# An antibody Fv against a trafficking protein particle complex subunit

The starting design is an antibody Fv that cradles the C-terminal tail of its target and rests CDR-H2 against neighbouring helices. The target is a trafficking protein particle complex subunit from Apocrita. All structures and binding outcomes here are computed predictions, not measurements.

Target: MTIHNLYIFSKTGTLLYYAEWNRLNKSGITKEEEAKLMYGMLFSIKSFVSKISPLDPKEGFLYYKTSKYTLHYFETPSGLKFVLNTDNASQNARELLQQLYREVYLEYVVKNPLCQLNEPIQSELFKMKVDELFKKSPLFLSRSL

Starting design: VH: QVQLQESGPGLVKPSETLSLTCTVSGFISSTDFWHWVRQAPGKGLEWLGVIGYRGLTYYNTPFTSRLTISVDTSKNQFSLKLSSVTAADTAVYYCARNTIDDDLHWGQGTLVTVSS VL: EIVLTQSPDFQSVTPKEKVTITCRASQSVNKNLHWYQQKPDQSPKLLIKHASTLASGIPSRFSGSGSGTDFTLTINSLEAEDAATYYCQQGGIIPLTFGQGTKLEIK

Modelled complex:
């Protein structure tokens, strides 16, 4: 699986963090504008799924897949939103996103008295721990086997 | 150097659970990747799955409902359980360890036969 | 799932000759294509990683090339000990997959 990029949004749609490991084809817009489009799309998909789904609305949106990539989605009870884009060969990336929340976000943002919640995360330690988690994942295919 | 040795029953009855253990000599690193690969007699190699950092696990699609890979760091072991086996699951089973630096090692393999 | 198709399935070769084995992927794997050697009753042995990088301890007579969907393993001067089955394996997309194998025998 190729991991493309990661977005972390606040409950209200503020982009808290962005990371990119493999660039999707992109032309002509800023990262901030791209994030606004991503959040708008997520809002629309969540609204559609909750109104149209044949399943219990509480199960919500988990992922969607195009011909070229898969968007993986994880939302905490507090409304924090994790979005991971990968190629279409990925297995379940939800556990990786849950691990990111519990072991990196809680430890290095929530428990850091110098970090303001709901503000962009600028900690180099946080960035390093995010990279470490993803690069050591079996999903980060940098090896022969 | 790391050495790997598979162990478990050589014969398993249909519909039962195939259970294998890979014993690792030396230290298990949290950054290691532990694979199971199998090979039916006279056939090619088939990747079954991997367990890695913080216990993250990924399985080959046909096995997602039947396969469990786990690690016991206190015993320097990682395990495979494959439920509801049939004759099609007869194979040599290999464990393999890789590192973040792509230093790959294989066990010797163990034949498991599924037969009435 | 990415299907890897090797060619040929079998080849009988005279010592000292050059051998070429091909692997075709059903979709691009970029350079995430690896080659293994397996002798009877032995575990697979990594030969080439990332299409063209020689694995540690592998003789320089082995080489690999390619990118995307078409890959080649070359043995420049075949030795008797090279009689084995050779597999390509893609590592770019889960599930990881192997080619069907190419058996080399010595004439």

Numbering is sequential along each chain. H: and L: mark the binder's heavy and light chains, and target residues have no prefix.

The target's last residue, Leu145, sits among H:His35, H:Leu104, H:Trp106 and L:Leu96, while H:Asp102 and L:Gln89 hydrogen-bond to Ser144. In CDR-H2, H:Leu56 and H:Tyr58 lie against Pro138, and H:Arg54 forms a salt bridge with Glu103.

## The loops around Pro138 and Arg143

Q: If we change H:phenylalanine 33 to asparagine, does binding suffer?

A: No, predicted binding improves. In CDR-H1, phenylalanine touches Lys136, Pro138 and Arg143. Asparagine gives up Lys136, but the backbones of H:Thr31 and H:Asn98 gain hydrogen bonds to Arg143. The smaller, polar side chain may let that arginine settle between the loops. This becomes the best design so far, on which the next variant builds.

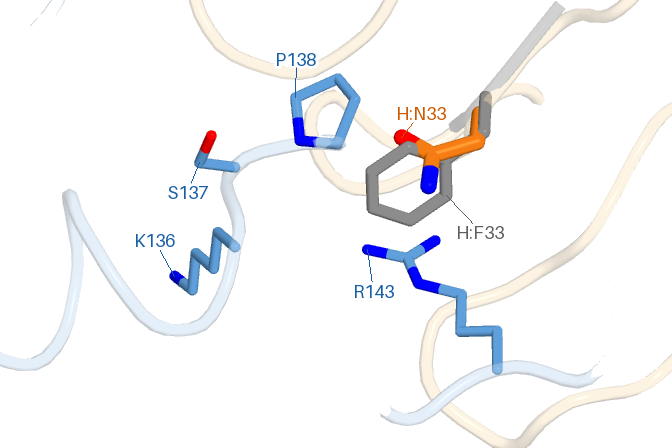
H:phenylalanine 33 to asparagine, with the old side chain gray, the new one orange, and target residues including Lys136, Pro138 and Arg143 blue. These views use one predicted model apiece and draw its polar contacts as dashes; some don't hold up in repeat predictions, and the text doesn't count them.

Q: What's the verdict on combining H:tyrosine 58 to phenylalanine, H:threonine 99 to valine and L:glycine 92 to serine?

A: Very unfavourable, with much weaker predicted binding. Beforehand, H:Tyr58 meets Gln91, Pro138 and Leu139, the H:Thr99 backbone bonds to Arg143, and L:Gly92 grazes the target's N-terminus. The variant cannot be placed reliably, and no single mutation can be blamed.

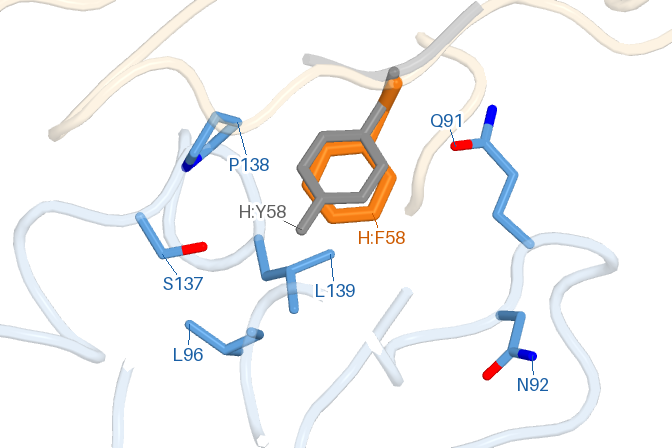
H:tyrosine 58 to phenylalanine, with Gln91, Pro138 and Leu139.

Q: Does changing H:isoleucine 100 to threonine reduce affinity?

A: No, predicted affinity seems steady. This CDR-H3 isoleucine rests against Lys136 and Arg143, whereas threonine only brushes them, suggesting that this packing contributes little. The best design so far keeps isoleucine.

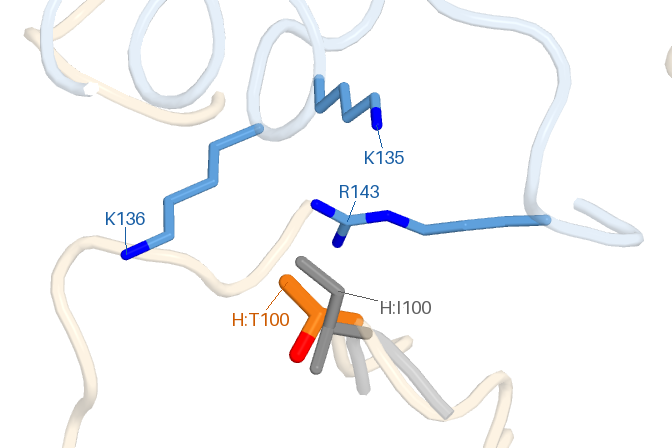
H:isoleucine 100 to threonine, with Lys135, Lys136 and Arg143.

Q: Is H:asparagine 33 to leucine a help, a hindrance, or neither?

A: A hindrance to predicted binding. Leucine still touches Pro138 and Arg143, and H:Asn98 gains a hydrogen bond to the Leu145 backbone. However, H:Arg54 loses its backbone bond to Gln99, and H:Ile100 leaves Lys136. Since asparagine beats both leucine and phenylalanine, polarity probably suits this spot beside a charged arginine.

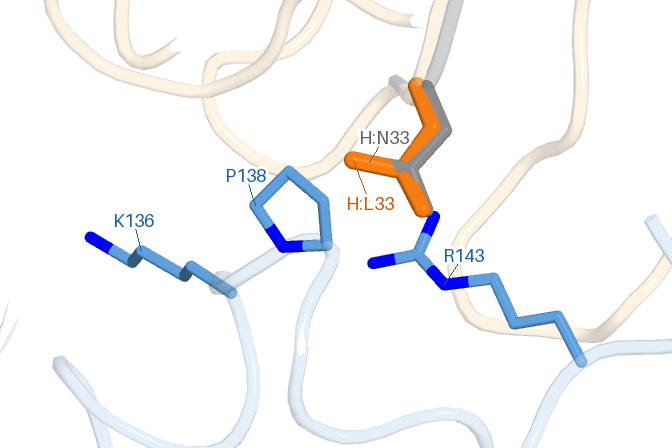
H:asparagine 33 to leucine, with Lys136, Pro138 and Arg143.

Q: If we mutate H:asparagine 98 to tyrosine, does binding suffer?

A: Yes, it is predicted to suffer badly. This CDR-H3 asparagine lies against Arg143 and hydrogen-bonds to it through the backbone. A bulky ring may crowd the tail, but the variant yields no dependable structure to confirm that.

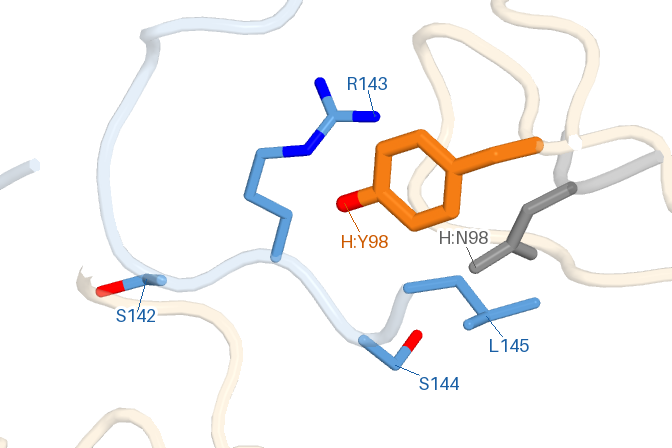
H:asparagine 98 to tyrosine, with the tail from Ser142 to Leu145.

## CDR-H2 and the surface near Gln91

Q: What's the verdict on H:leucine 56 to glycine?

A: Unfavourable, with weaker modelled binding. Leucine covers Leu96, Gln99 and Pro138, spanning a helix and the start of the tail. The variant's placement is uncertain, but glycine has no side chain to fill that space and may also loosen the loop.

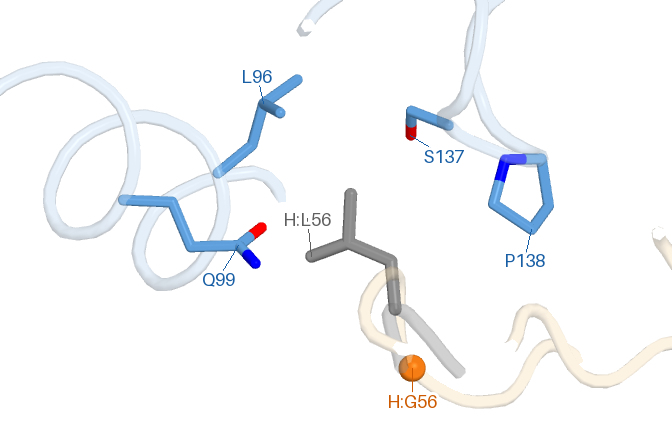
H:leucine 56 to glycine, with Leu96, Gln99 and Pro138.

Q: Does changing H:tyrosine 58 to valine reduce affinity?

A: No, predicted affinity rises sharply. Valine keeps tyrosine's contacts with Gln91, Pro138 and Leu139, while Asn92 gains packing from H:Leu56 and a hydrogen bond from the H:Thr57 backbone. A compact, branched side chain may let CDR-H2 sit closer there.

That apparently outweighs the costs: H:Tyr53 leaves Leu133 and Lys136, while H:Arg54 loses its backbone bond to Gln99 and approaches the similarly charged Lys136. Valine joins H:Asn33 in the best design so far.

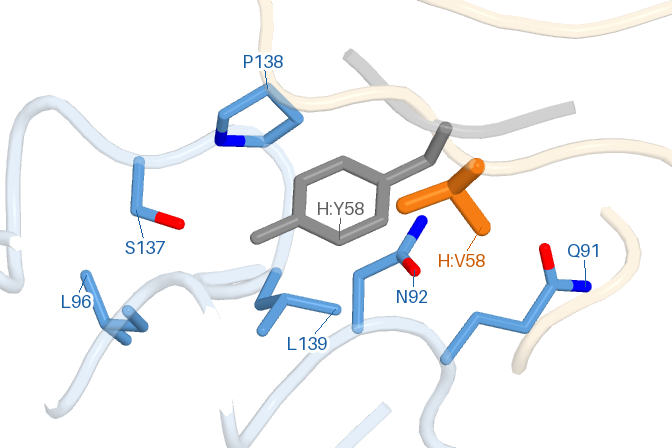
H:tyrosine 58 to valine, with Gln91, Asn92, Pro138 and Leu139.

Q: Taken together, are H:tyrosine 59 to threonine, H:threonine 99 to glutamate and L:glutamine 89 to threonine a help, a hindrance, or neither?

A: A severe hindrance, by prediction. The original heavy-chain residues use their backbones to bond to Gln91 and Arg143, respectively, while L:Gln89 reaches the Ser144 backbone with its side chain. Threonine may be too short to replace that glutamine, but with simultaneous mutations and no trustworthy complex, the cause stays open.

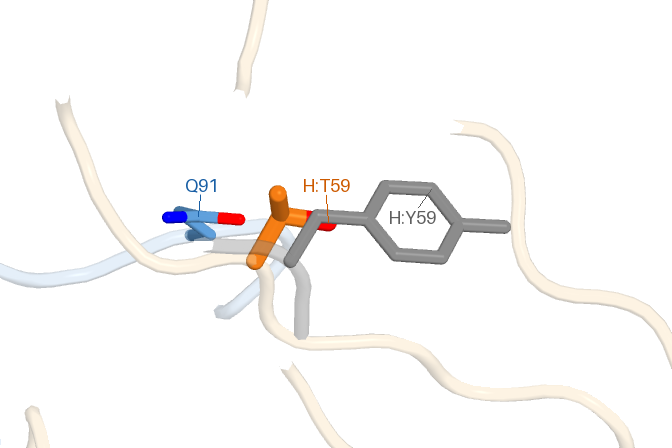
H:tyrosine 59 to threonine, with Gln91.

## The pocket for Ser144 and Leu145

Q: If we change H:aspartate 102 to lysine, does binding suffer?

A: Yes, computed binding suffers greatly. This CDR-H3 aspartate lies against Arg143 and Ser144, hydrogen-bonding to the serine's side chain and backbone. Lysine makes no lasting contact. Bonds from H:Thr99, L:His34 and L:Gln89 to the tail also vanish, and new ones from H:Asn98 and L:His50 do not appear to compensate. Lysine cannot accept hydrogen bonds as a carboxylate does, and its charge may repel Arg143.

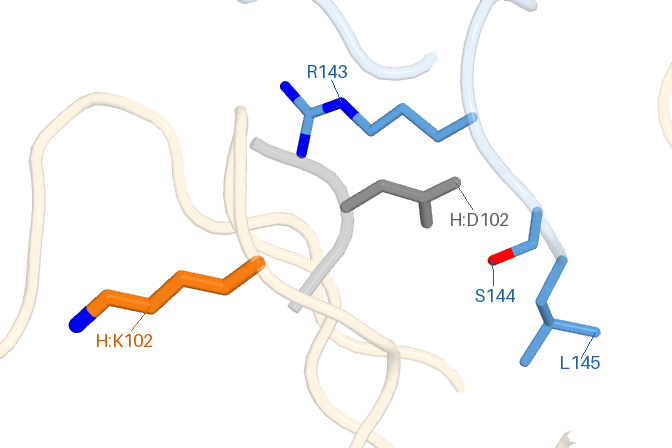
H:aspartate 102 to lysine, with Arg143, Ser144 and Leu145.

Q: What's the verdict on H:leucine 104 to lysine?

A: Strongly unfavourable for predicted binding. Leucine, at the base of CDR-H3, nestles against Leu145. Lysine touches both Leu145 and Ser144, but probably at the price of burying a charge in a largely nonpolar pocket. Despite new hydrogen bonds elsewhere, those from H:His35 to Leu145 and H:Asn98 to Arg143 are lost. Touching more of the target need not help.

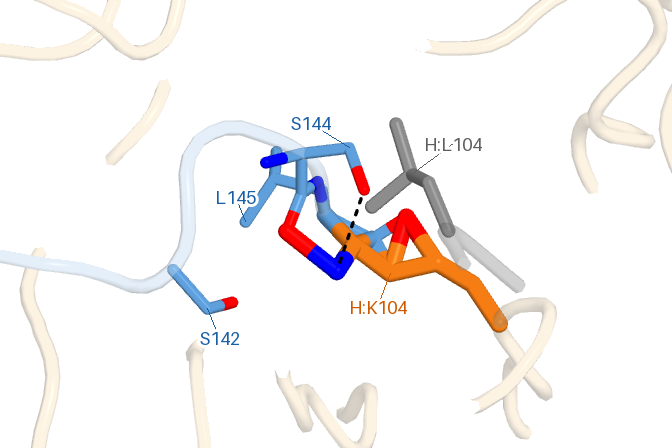
H:leucine 104 to lysine, with Ser142, Ser144 and Leu145.

## The helical face and the light-chain wall

Q: Does combining H:arginine 54 to lysine, L:histidine 34 to glutamine and L:lysine 49 to leucine reduce affinity?

A: No, computed affinity stays about the same. H:Lys54 preserves the salt bridge to Glu103, and L:Gln34 in CDR-L1 preserves the hydrogen bond to the Ser144 backbone. Framework position L:49 hardly reaches Ser144 either way. The close approach of like charges at Lys136 disappears and the tail gains hydrogen bonds, yet no clear benefit follows. These mutations are not carried forward.

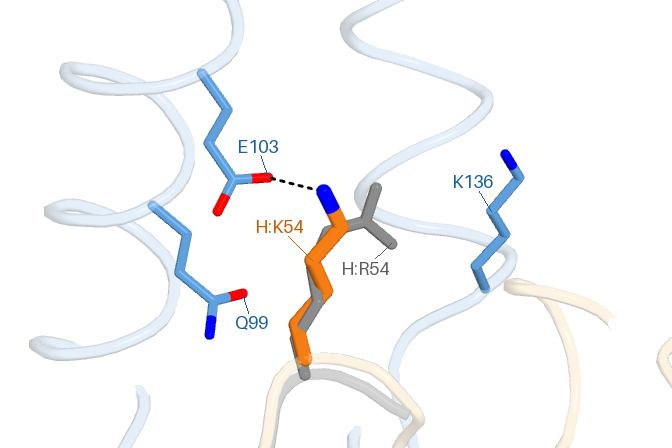
H:arginine 54 to lysine, with Gln99, Glu103 and Lys136.

Q: Would you call H:leucine 56 to aspartate a help, a hindrance, or neither?

A: A major hindrance to modelled binding. In the best design so far, leucine contacts Asn92, Leu96, Pro138 and Leu139. Aspartate retains only Pro138, and the H:Tyr59 backbone loses its bond to Gln91. Together with the glycine variant, this suggests that the patch needs hydrophobic bulk.

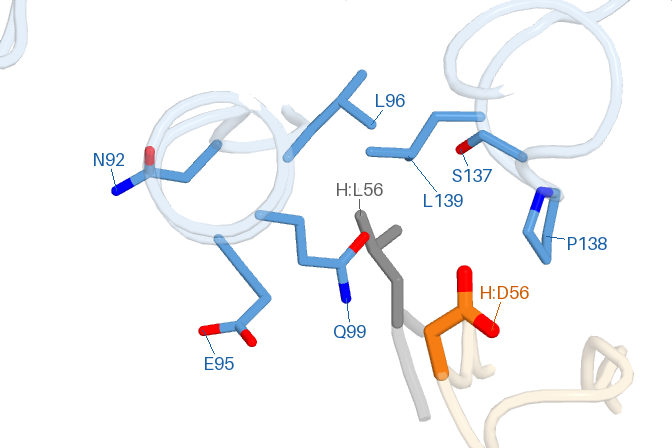
H:leucine 56 to aspartate, with Asn92, Leu96, Pro138 and Leu139.

Q: If we combine H:aspartate 102 to serine, L:histidine 50 to arginine and L:leucine 96 to glutamine, does binding suffer?

A: Yes, it is expected to suffer severely. The original residues all hold the tail: H:Asp102 bonds to Ser144, L:His50 meets Arg143, and L:Leu96 touches Leu145. No reliable bound arrangement emerges for the variant. Removing a carboxylate, adding positive charge near Arg143 and making the pocket more polar could each hurt, but their effects cannot be separated.

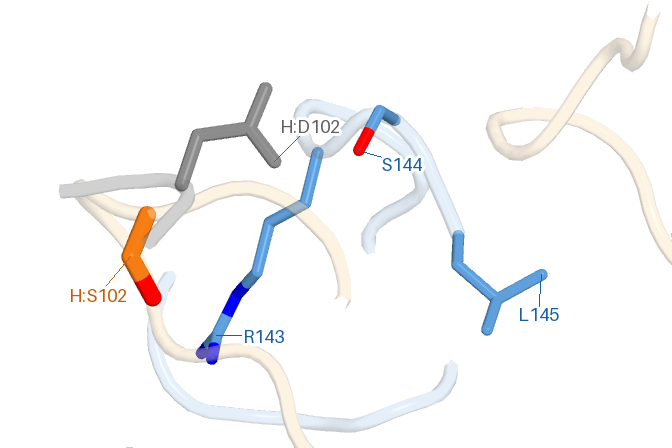
H:aspartate 102 to serine, with the variant laid onto the earlier design's pose beside Arg143, Ser144 and Leu145.

## The rim of the interface

Q: What's the verdict on H:serine 30 to aspartate, H:threonine 99 to aspartate and L:isoleucine 93 to phenylalanine together?

A: Favourable: predicted binding improves. Where serine only skims Lys136, H:Asp30 in CDR-H1 lies against it and forms a salt bridge. H:Asp99 keeps threonine's backbone bond to Arg143. In CDR-L3, L:Phe93 stays peripheral, grazing Asp87 and Leu141 where isoleucine grazes Met1 and Leu141. Elsewhere, H:Arg54 gains contact with Leu133, and H:Ile100 with Lys135. Added negative charge plausibly suits this basic stretch, although no variant isolates any of these mutations. All three are kept.

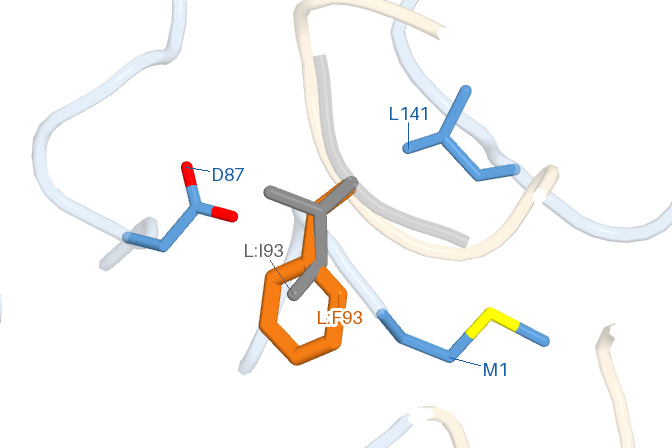
L:isoleucine 93 to phenylalanine, with Met1, Asp87 and Leu141.

## The whole interface

The best design overall carries H:Asp30, H:Asn33, H:Val58, H:Asp99 and L:Phe93. Its interface is confidently modelled, and its predicted binding is far better than that of the start.

Final design: VH: QVQLQESGPGLVKPSETLSLTCTVSGFISDTDNWHWVRQAPGKGLEWLGVIGYRGLTVYNTPFTSRLTISVDTSKNQFSLKLSSVTAADTAVYYCARNDIDDDLHWGQGTLVTVSS VL: EIVLTQSPDFQSVTPKEKVTITCRASQSVNKNLHWYQQKPDQSPKLLIKHASTLASGIPSRFSGSGSGTDFTLTINSLEAEDAATYYCQQGGFIPLTFGQGTKLEIK

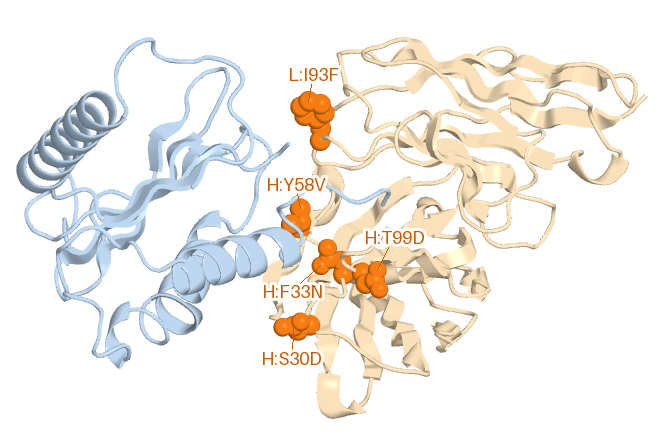
The final complex, with the target pale blue, the binder pale orange, and side chains that differ from the start as orange spheres.

The predictions favour a binder that holds the tail from Arg143 to Leu145. That means nonpolar walls at H:Leu104, H:Trp106 and L:Leu96, a carboxylate at H:102, and hydrogen-bonding side chains at H:35, L:34 and L:89. Around Arg143, they favour small, polar asparagines at H:33 and H:98, with nearby backbone groups supplying the hydrogen bonds.

Near Pro138, they favour hydrophobic leucine at H:56 and compact valine at H:58. A positive residue at H:54 pairs with Glu103, and an acidic one at H:30 may help by engaging Lys136. The predictions argue against lysine at H:102 or H:104, tyrosine at H:98, bulky hydrophobic residues at H:33, and glycine or aspartate at H:56.